# Editing an antibody Fv against the RimO TRAM domain

The target is the TRAM domain of ribosomal protein uS12 methylthiotransferase RimO from Rippkaea orientalis.

Target sequence: QNCIGQTVPVLIEQENPQTGQLIGRSPRFAPEVDGLVYVQGEAPLNTIVPVQITHADVYDLYGKTNL

Starting Fv, with the heavy chain (HC) and light chain (LC) each numbered sequentially: VH: EVQLVQSGAEVKKPGSSVKVSCKASGGSISDYPYSWVRQAPGQGLEWMGGIFADFNIINYAQKFQGRVTITADESTSTAYMELSSLRSEDTAVYYCARRRLRDRGLDIWGQGTLVTVSS VL: NFMLTQPHSVSESPGKTVTISCTRSSGSIDSSILYWYQQRPGSAPTTVIYRGDERFSGVPDRFSGSIDSSSNSASLTISGLKTEDEADYYCQSSLKSPLSVVFGGGTKLTVL

Predicted starting complex, target first:
Amino acid sequence: QNCIGQTVPVLIEQENPQTGQLIGRSPRFAPEVDGLVYVQGEAPLNTIVPVQITHADVYDLYGKTNL
Amino acid sequence: EVQLVQSGAEVKKPGSSVKVSCKASGGSISDYPYSWVRQAPGQGLEWMGGIFADFNIINYAQKFQGRVTITADESTSTAYMELSSLRSEDTAVYYCARRRLRDRGLDIWGQGTLVTVSS
Amino acid sequence: NFMLTQPHSVSESPGKTVTISCTRSSGSIDSSILYWYQQRPGSAPTTVIYRGDERFSGVPDRFSGSIDSSSNSASLTISGLKTEDEADYYCQSSLKSPLSVVFGGGTKLTVL
Repeated sequence: QNCIGQTVPVLIEQENPQTGQLIGRSPRFAPEVDGLVYVQGEAPLNTIVPVQITHADVYDLYGKTNL
Repeated sequence: EVQLVQSGAEVKKPGSSVKVSCKASGGSISDYPYSWVRQAPGQGLEWMGGIFADFNIINYAQKFQGRVTITADESTSTAYMELSSLRSEDTAVYYCARRRLRDRGLDIWGQGTLVTVSS
Repeated sequence: NFMLTQPHSVSESPGKTVTISCTRSSGSIDSSILYWYQQRPGSAPTTVIYRGDERFSGVPDRFSGSIDSSSNSASLTISGLKTEDEADYYCQSSLKSPLSVVFGGGTKLTVL
């Protein structure tokens, strides 16, 4: 139902170079669900990092890394 | 309970800019998305753009891209919308609204700010 | 991108039932992000229906929402019409991108 408060693995796929916004995907979701995880913090591209989920919307999740 | 309180009505000349404020009383301006919506007299609701300040996400409707700037100041719990190069067709009531994440609806609305653009 | 098309106006007599449609132009209509707002003159909109068919707190049960996948549309139905229901009604959905909001064109309901 609700992932808020959970820490999930997120593969960091993109960084917005203007804002530093990180975007990734979590292998924990079903294959047909193509939601993004917007990540606050720092992480190298193409790495899997732990992300604590703070917000969820219908398509995407929002969370923090560097806990 | 969160309330959105907007700045007062403004009368502007064509070519100028207006900056409307929206204070989130009883809550944070940064931990939910906030949208700006306008309504010209006798017309429908028109989304202008929004901000999710905690995540540095700002998105503008294409019609307003280049003329609208949306910002937030967390220290005062206030969002701002600035519309530049004003024309008479920008005469409208401008609303701010808080956006729910799970279902993307606008659940809390400010009282609206009338901006009149006339010579 | 898509549009939400509503009839420009509808009218009906007190005590009767009216239905306001909201048709999505492309892509499947999604009840999970579908809202209906009521707006009276001089006031900000207020939520009537959220998630396609759920009434917002304080909304009378004569207001109902539904989704019809075959016509790719949502409907707001108001039974037992009262004169205070005279207002503008907007449906709203969203694009996939964060923050996006898509409004229908709005429907003026006249109760006479």

All structures here are predicted, and each edit's effect is inferred from the modelled interface rather than measured.

## 1. HC F55S

HC F55, in CDR-H2, rests against target Y38, Q40, Y62 and G63. Replacing it with serine is predicted to diminish binding, so the starting design remains the running best. The mutant cannot be placed reliably on the target. A small polar side chain probably cannot cover the surface that the phenyl ring buries.

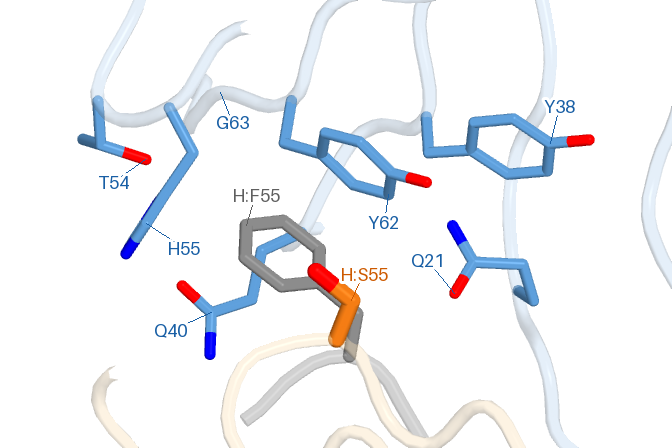
HC F55S overlaid on the earlier design's pose, with the old side chain gray, the new one orange, and target residues including Y38, Q40 and Y62 blue. Here and below, any dashes link polar atoms that lie close in one sampled model; the text counts only contacts that most of the models share.

## 2. HC N56L/R99E

HC N56, in CDR-H2, only grazes target T19, while HC R99, in CDR-H3, has no consistent target contact. Computed binding goes up, and both edits enter the running best.

HC L56 now lies against target T19, G20 and Q21, with a backbone hydrogen bond to Q21, although HC R104 loses its packing against target V58. Leucine's added nonpolar contact is a plausible cause, but its contribution cannot be separated from the charge reversal at HC 99.

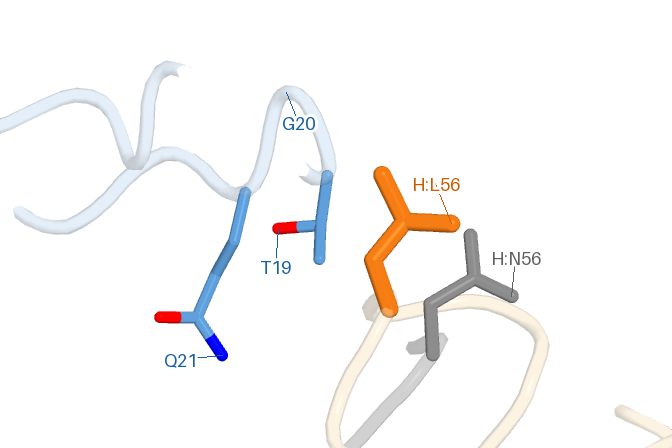
HC N56L beside target T19, G20 and Q21.

## 3. HC F52T/F55R

Both edits replace CDR-H2 rings. HC F52 contacts target H55 and Y62, and HC F55 covers target Y38, V39, Q40, Y62 and G63. The pair is predicted to impair binding severely and is dropped. No dependable bound arrangement emerges. Short threonine and flexible, charged arginine are likely poor substitutes for flat rings on this aromatic patch.

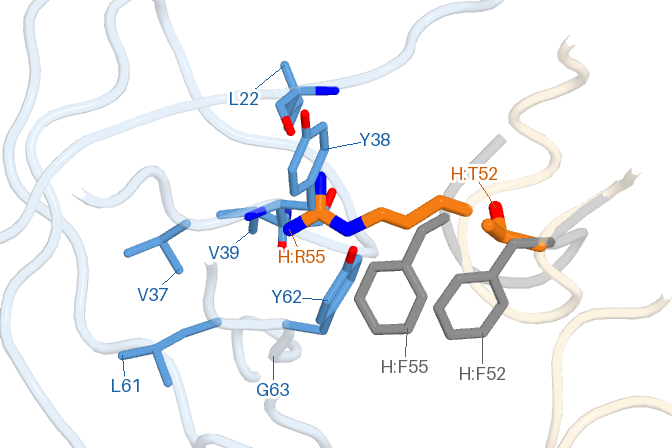
HC F52T/F55R overlaid on the earlier design's pose, near target Y38, V39, Y62 and G63.

## 4. LC E54K

LC E54, in CDR-L2, makes no lasting contact with the target. Reversing its charge is predicted to be neutral, and the running best is unchanged. Lysine also finds no partner, which suggests that this position is too remote for its charge to matter much.

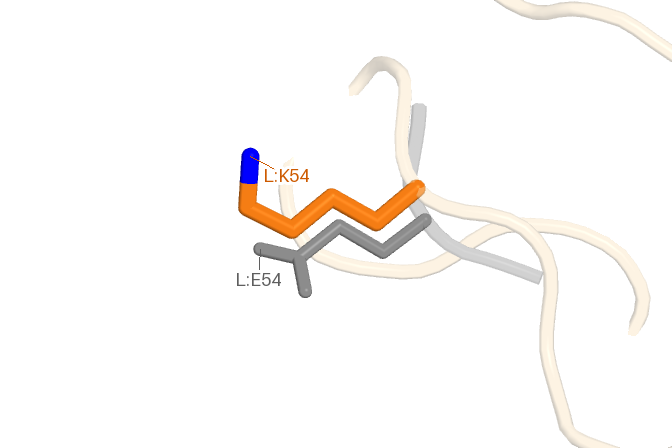
LC E54K, with no target residue close enough to be drawn.

## 5. HC R102K/LC I33Y

HC R102, in CDR-H3, brushes target A56, D57 and V58, and LC I33, in CDR-L1, sits against V58. Computed binding goes down sharply, so neither edit is kept. The mutant's placement is too uncertain to read contacts from. Lysine preserves the charge, whereas tyrosine adds bulk that could crowd target V58, but either edit may be responsible.

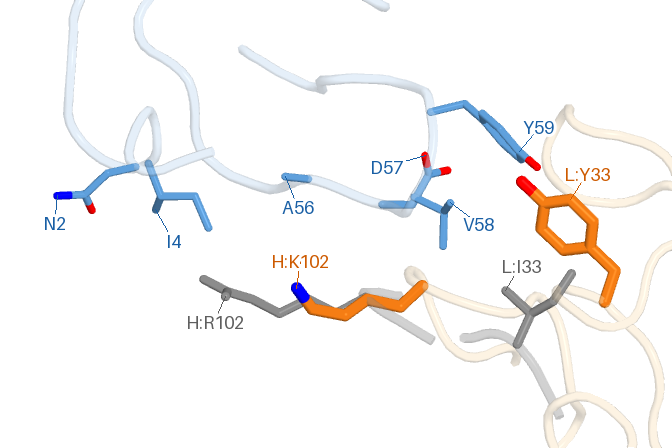
HC R102K/LC I33Y with target residues including A56, D57, V58 and Y59.

## 6. LC P98F

LC P98, in CDR-L3, leans on target Y38. Phenylalanine here is predicted to be strongly deleterious, and proline stays. The prediction settles on no trustworthy complex. Proline is compact and restricts the backbone, so a large aromatic replacement may overfill the space or alter the loop's shape.

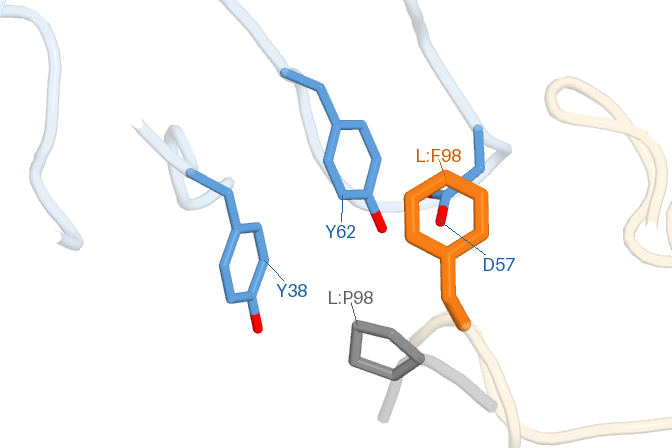
LC P98F overlaid on the earlier design's pose, near target Y38, D57 and Y62.

## 7. HC R102E

HC R102, with its light contact to target A56, D57 and V58, now changes alone. Glutamate is predicted to boost binding greatly and joins the running best.

HC E102 skims the same residues, so the contacts do not explain the gain. Simple charge pairing would even favor arginine near target D57. An indirect effect on the shape or electrostatics of CDR-H3 is possible.

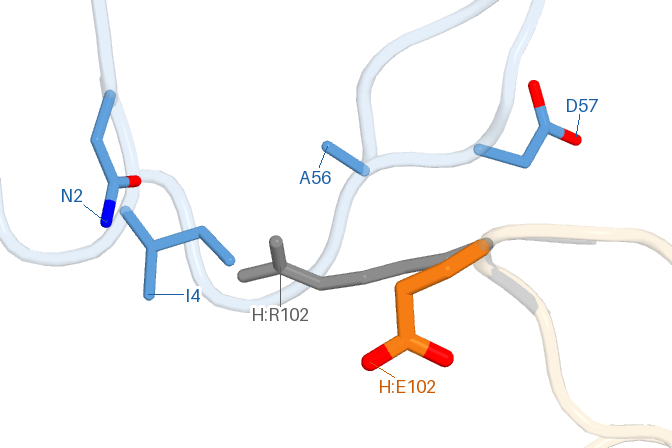
HC R102E near target N2, I4, A56 and D57.

## 8. LC D30S

LC D30, in CDR-L1, just reaches target Y59. With serine, computed binding is essentially unchanged, and the edit is not carried forward. The faint contact disappears, as does the backbone hydrogen bond between HC L56 and target Q21, suggesting that neither is essential.

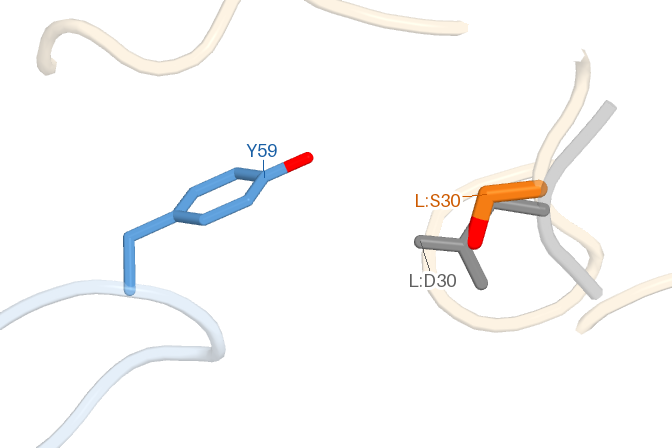
LC D30S beside target Y59.

## 9. HC E102P/LC L95E

HC E102 lightly touches target A56, D57 and V58, and LC L95, in CDR-L3, grazes target Y59. Together the edits are predicted to be neutral, so the running best stands.

HC P102 packs against target Q1 and D57 and forms a backbone-to-backbone hydrogen bond with V58, while LC E95 still grazes target Y59. Elsewhere, HC F55 gains a backbone hydrogen bond to target Q21, and target Y62 gains packing from HC I57 and a hydrogen bond from HC R104. However, HC L101 loses its packing with target D57 and Y62, and HC R104 with target Y59.

These changes may cancel. Since uncharged proline is tolerated in this pair, the benefit of HC R102E may owe more to removing arginine than to adding an acid.

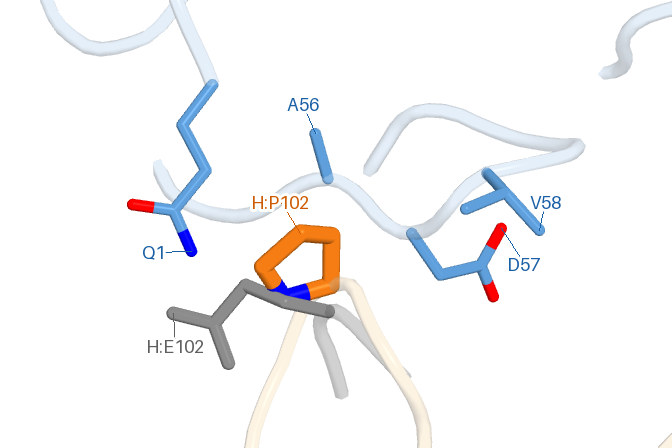
HC E102P with target Q1, A56, D57 and V58.

## 10. HC L56N/LC I33H

HC L56, which covers target T19, G20 and Q21, reverts to asparagine, and LC I33, against target V58, becomes histidine. This combination is predicted to diminish binding greatly and is discarded.

HC N56 contacts target T19 and Q21 and hydrogen-bonds to the T19 backbone, but lacks leucine's G20 contact and backbone bond to Q21. LC H33 meets target V58 and Y59, hydrogen-bonding to the latter. Polar groups must shed water to be buried, and the new bonds may not repay that cost. Neither edit's share is isolated.

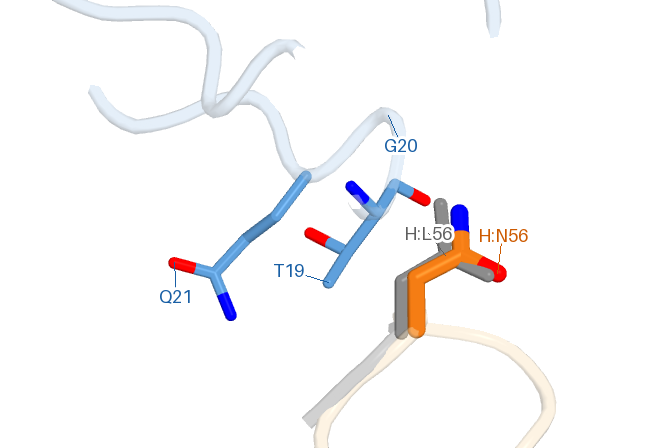
HC L56N beside target T19, G20 and Q21.

## 11. HC F55H/R104Y

HC F55 occupies the patch around target Y38 and Y62. HC R104, in CDR-H3, forms a salt bridge with target D57 and lies against Y59. Computed binding goes down steeply, leaving the running best as it is. No reliable pose is found. Histidine keeps a ring but is smaller and more polar, and tyrosine cannot form the salt bridge, so both edits could contribute.

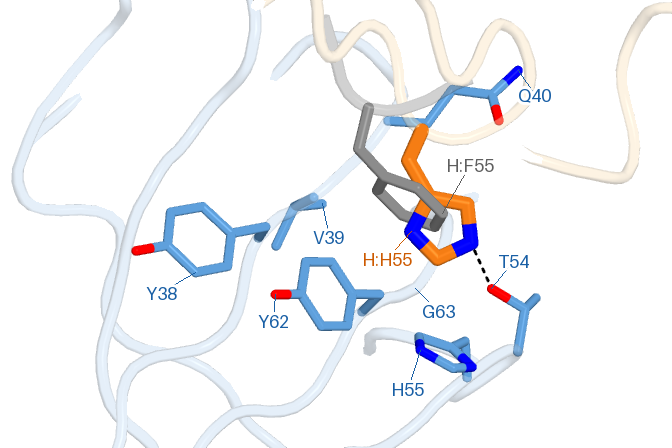
HC F55H among target residues including Y38, V39, Q40 and Y62.

## 12. HC F55T/LC D30P

HC F55 spans the target strands carrying Y38 and Y62, whereas LC D30 only brushes target Y59. The mutant is predicted to impair binding severely and is set aside. Its position on the target is uncertain. Losing the ring is a likely cause, given HC F55S, although proline may also distort CDR-L1 where serine was tolerated.

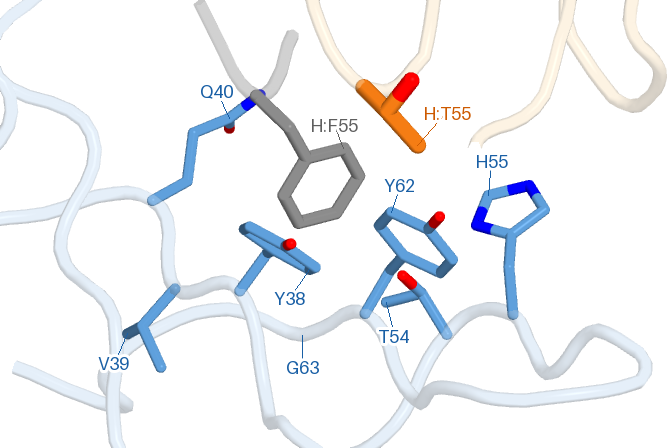
HC F55T with target residues including Y38, Q40, Y62 and G63.

## 13. HC Y32H/LC P98G

HC Y32, in CDR-H1, has a marginal contact with target H55, and LC P98 rests on target Y38. These edits are predicted to be deleterious, and neither is adopted.

Neither new residue holds a steady target contact, though HC L101 gains packing against target A56. Glycine removes proline's nonpolar surface and frees the backbone. That would fit a preference for a compact, rigid residue at LC 98, but the HC edit may contribute too.

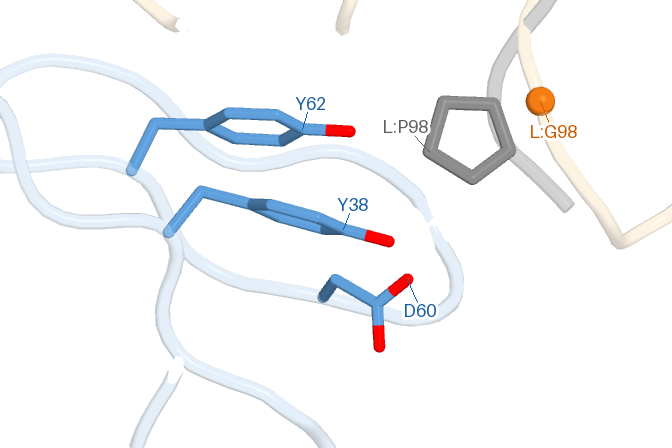
LC P98G near target Y38, D60 and Y62.

## 14. HC R104F/LC I33T

HC R104 pairs with target D57 and contacts Y59, while LC I33 meets the intervening V58. Computed binding goes down by a wide margin, so both residues are retained. The modelled complex is too uncertain to interpret. Phenylalanine cannot supply arginine's charge, and threonine offers less nonpolar surface than isoleucine, so the pair plausibly loosens the hold on this target loop.

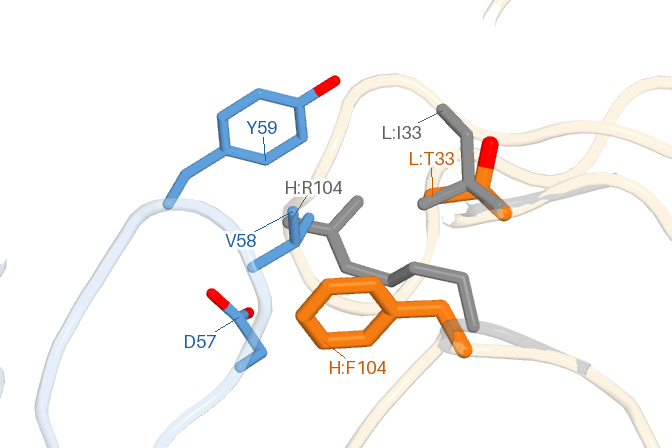
HC R104F/LC I33T overlaid on the earlier design's pose, with target D57, V58 and Y59.

## 15. HC Y32Q/LC K96R

HC Y32 skims target H55, and LC K96, in CDR-L3, lies against target Y59. The pair is predicted to improve binding and becomes part of the running best.

HC Q32 still only skims target H55. LC R96 keeps the contact with target Y59 and adds a salt bridge to D60. Arginine's longer reach and broad charged group probably allow both at once, although neither edit is tested alone.

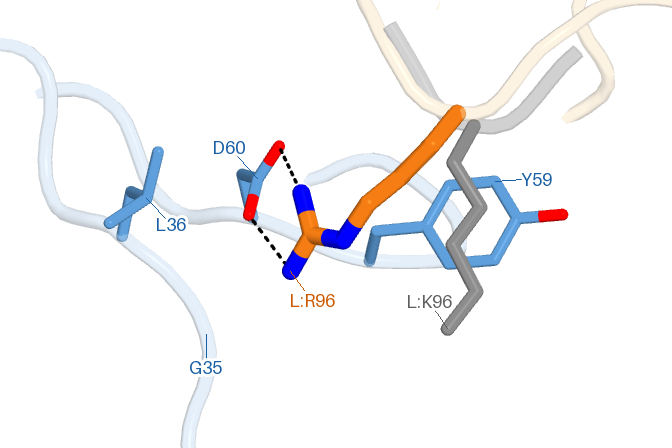
LC K96R with target G35, L36, Y59 and D60.

## The final design and what the target favors

The overall best is mutant 15, which carries HC Y32Q/N56L/R99E/R102E and LC K96R. Its computed binding is far above that of the starting design, and its interface is predicted with confidence.

Final sequence: VH: EVQLVQSGAEVKKPGSSVKVSCKASGGSISDQPYSWVRQAPGQGLEWMGGIFADFLIINYAQKFQGRVTITADESTSTAYMELSSLRSEDTAVYYCARERLEDRGLDIWGQGTLVTVSS VL: NFMLTQPHSVSESPGKTVTISCTRSSGSIDSSILYWYQQRPGSAPTTVIYRGDERFSGVPDRFSGSIDSSSNSASLTISGLKTEDEADYYCQSSLRSPLSVVFGGGTKLTVL

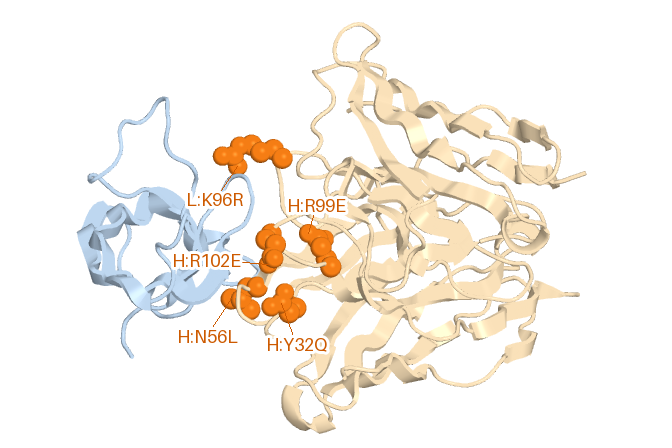
The final complex, with the target pale blue, the binder pale orange, and side chains that differ from the start as orange spheres.

On the target's strands, the predictions favor hydrophobic coverage. The clearest case is phenylalanine at HC 55, over target Y38 and Y62. HC F52 and L101 share target H55 and Y62, HC I57 and the compact LC P98 meet target Y38, and HC L56 extends the contact to target T19 through Q21. HC D31 adds a backbone hydrogen bond to target H55.

On the target loop from D57 to D60, they favor positive charges around a nonpolar center: HC R104 for target D57, LC R96 for target D60, and a medium-sized aliphatic residue, LC I33, for target V58. Positive charge is not favored everywhere nearby, since glutamate does far better than arginine at HC 102.

The predictions argue against small or polar residues at HC 55 and bulk at LC 98. With less certainty, because the evidence comes from paired edits, they also disfavor removing the HC F52 ring, trading HC R104 for an aromatic residue, placing glycine at LC 98, or making LC 33 polar or aromatic.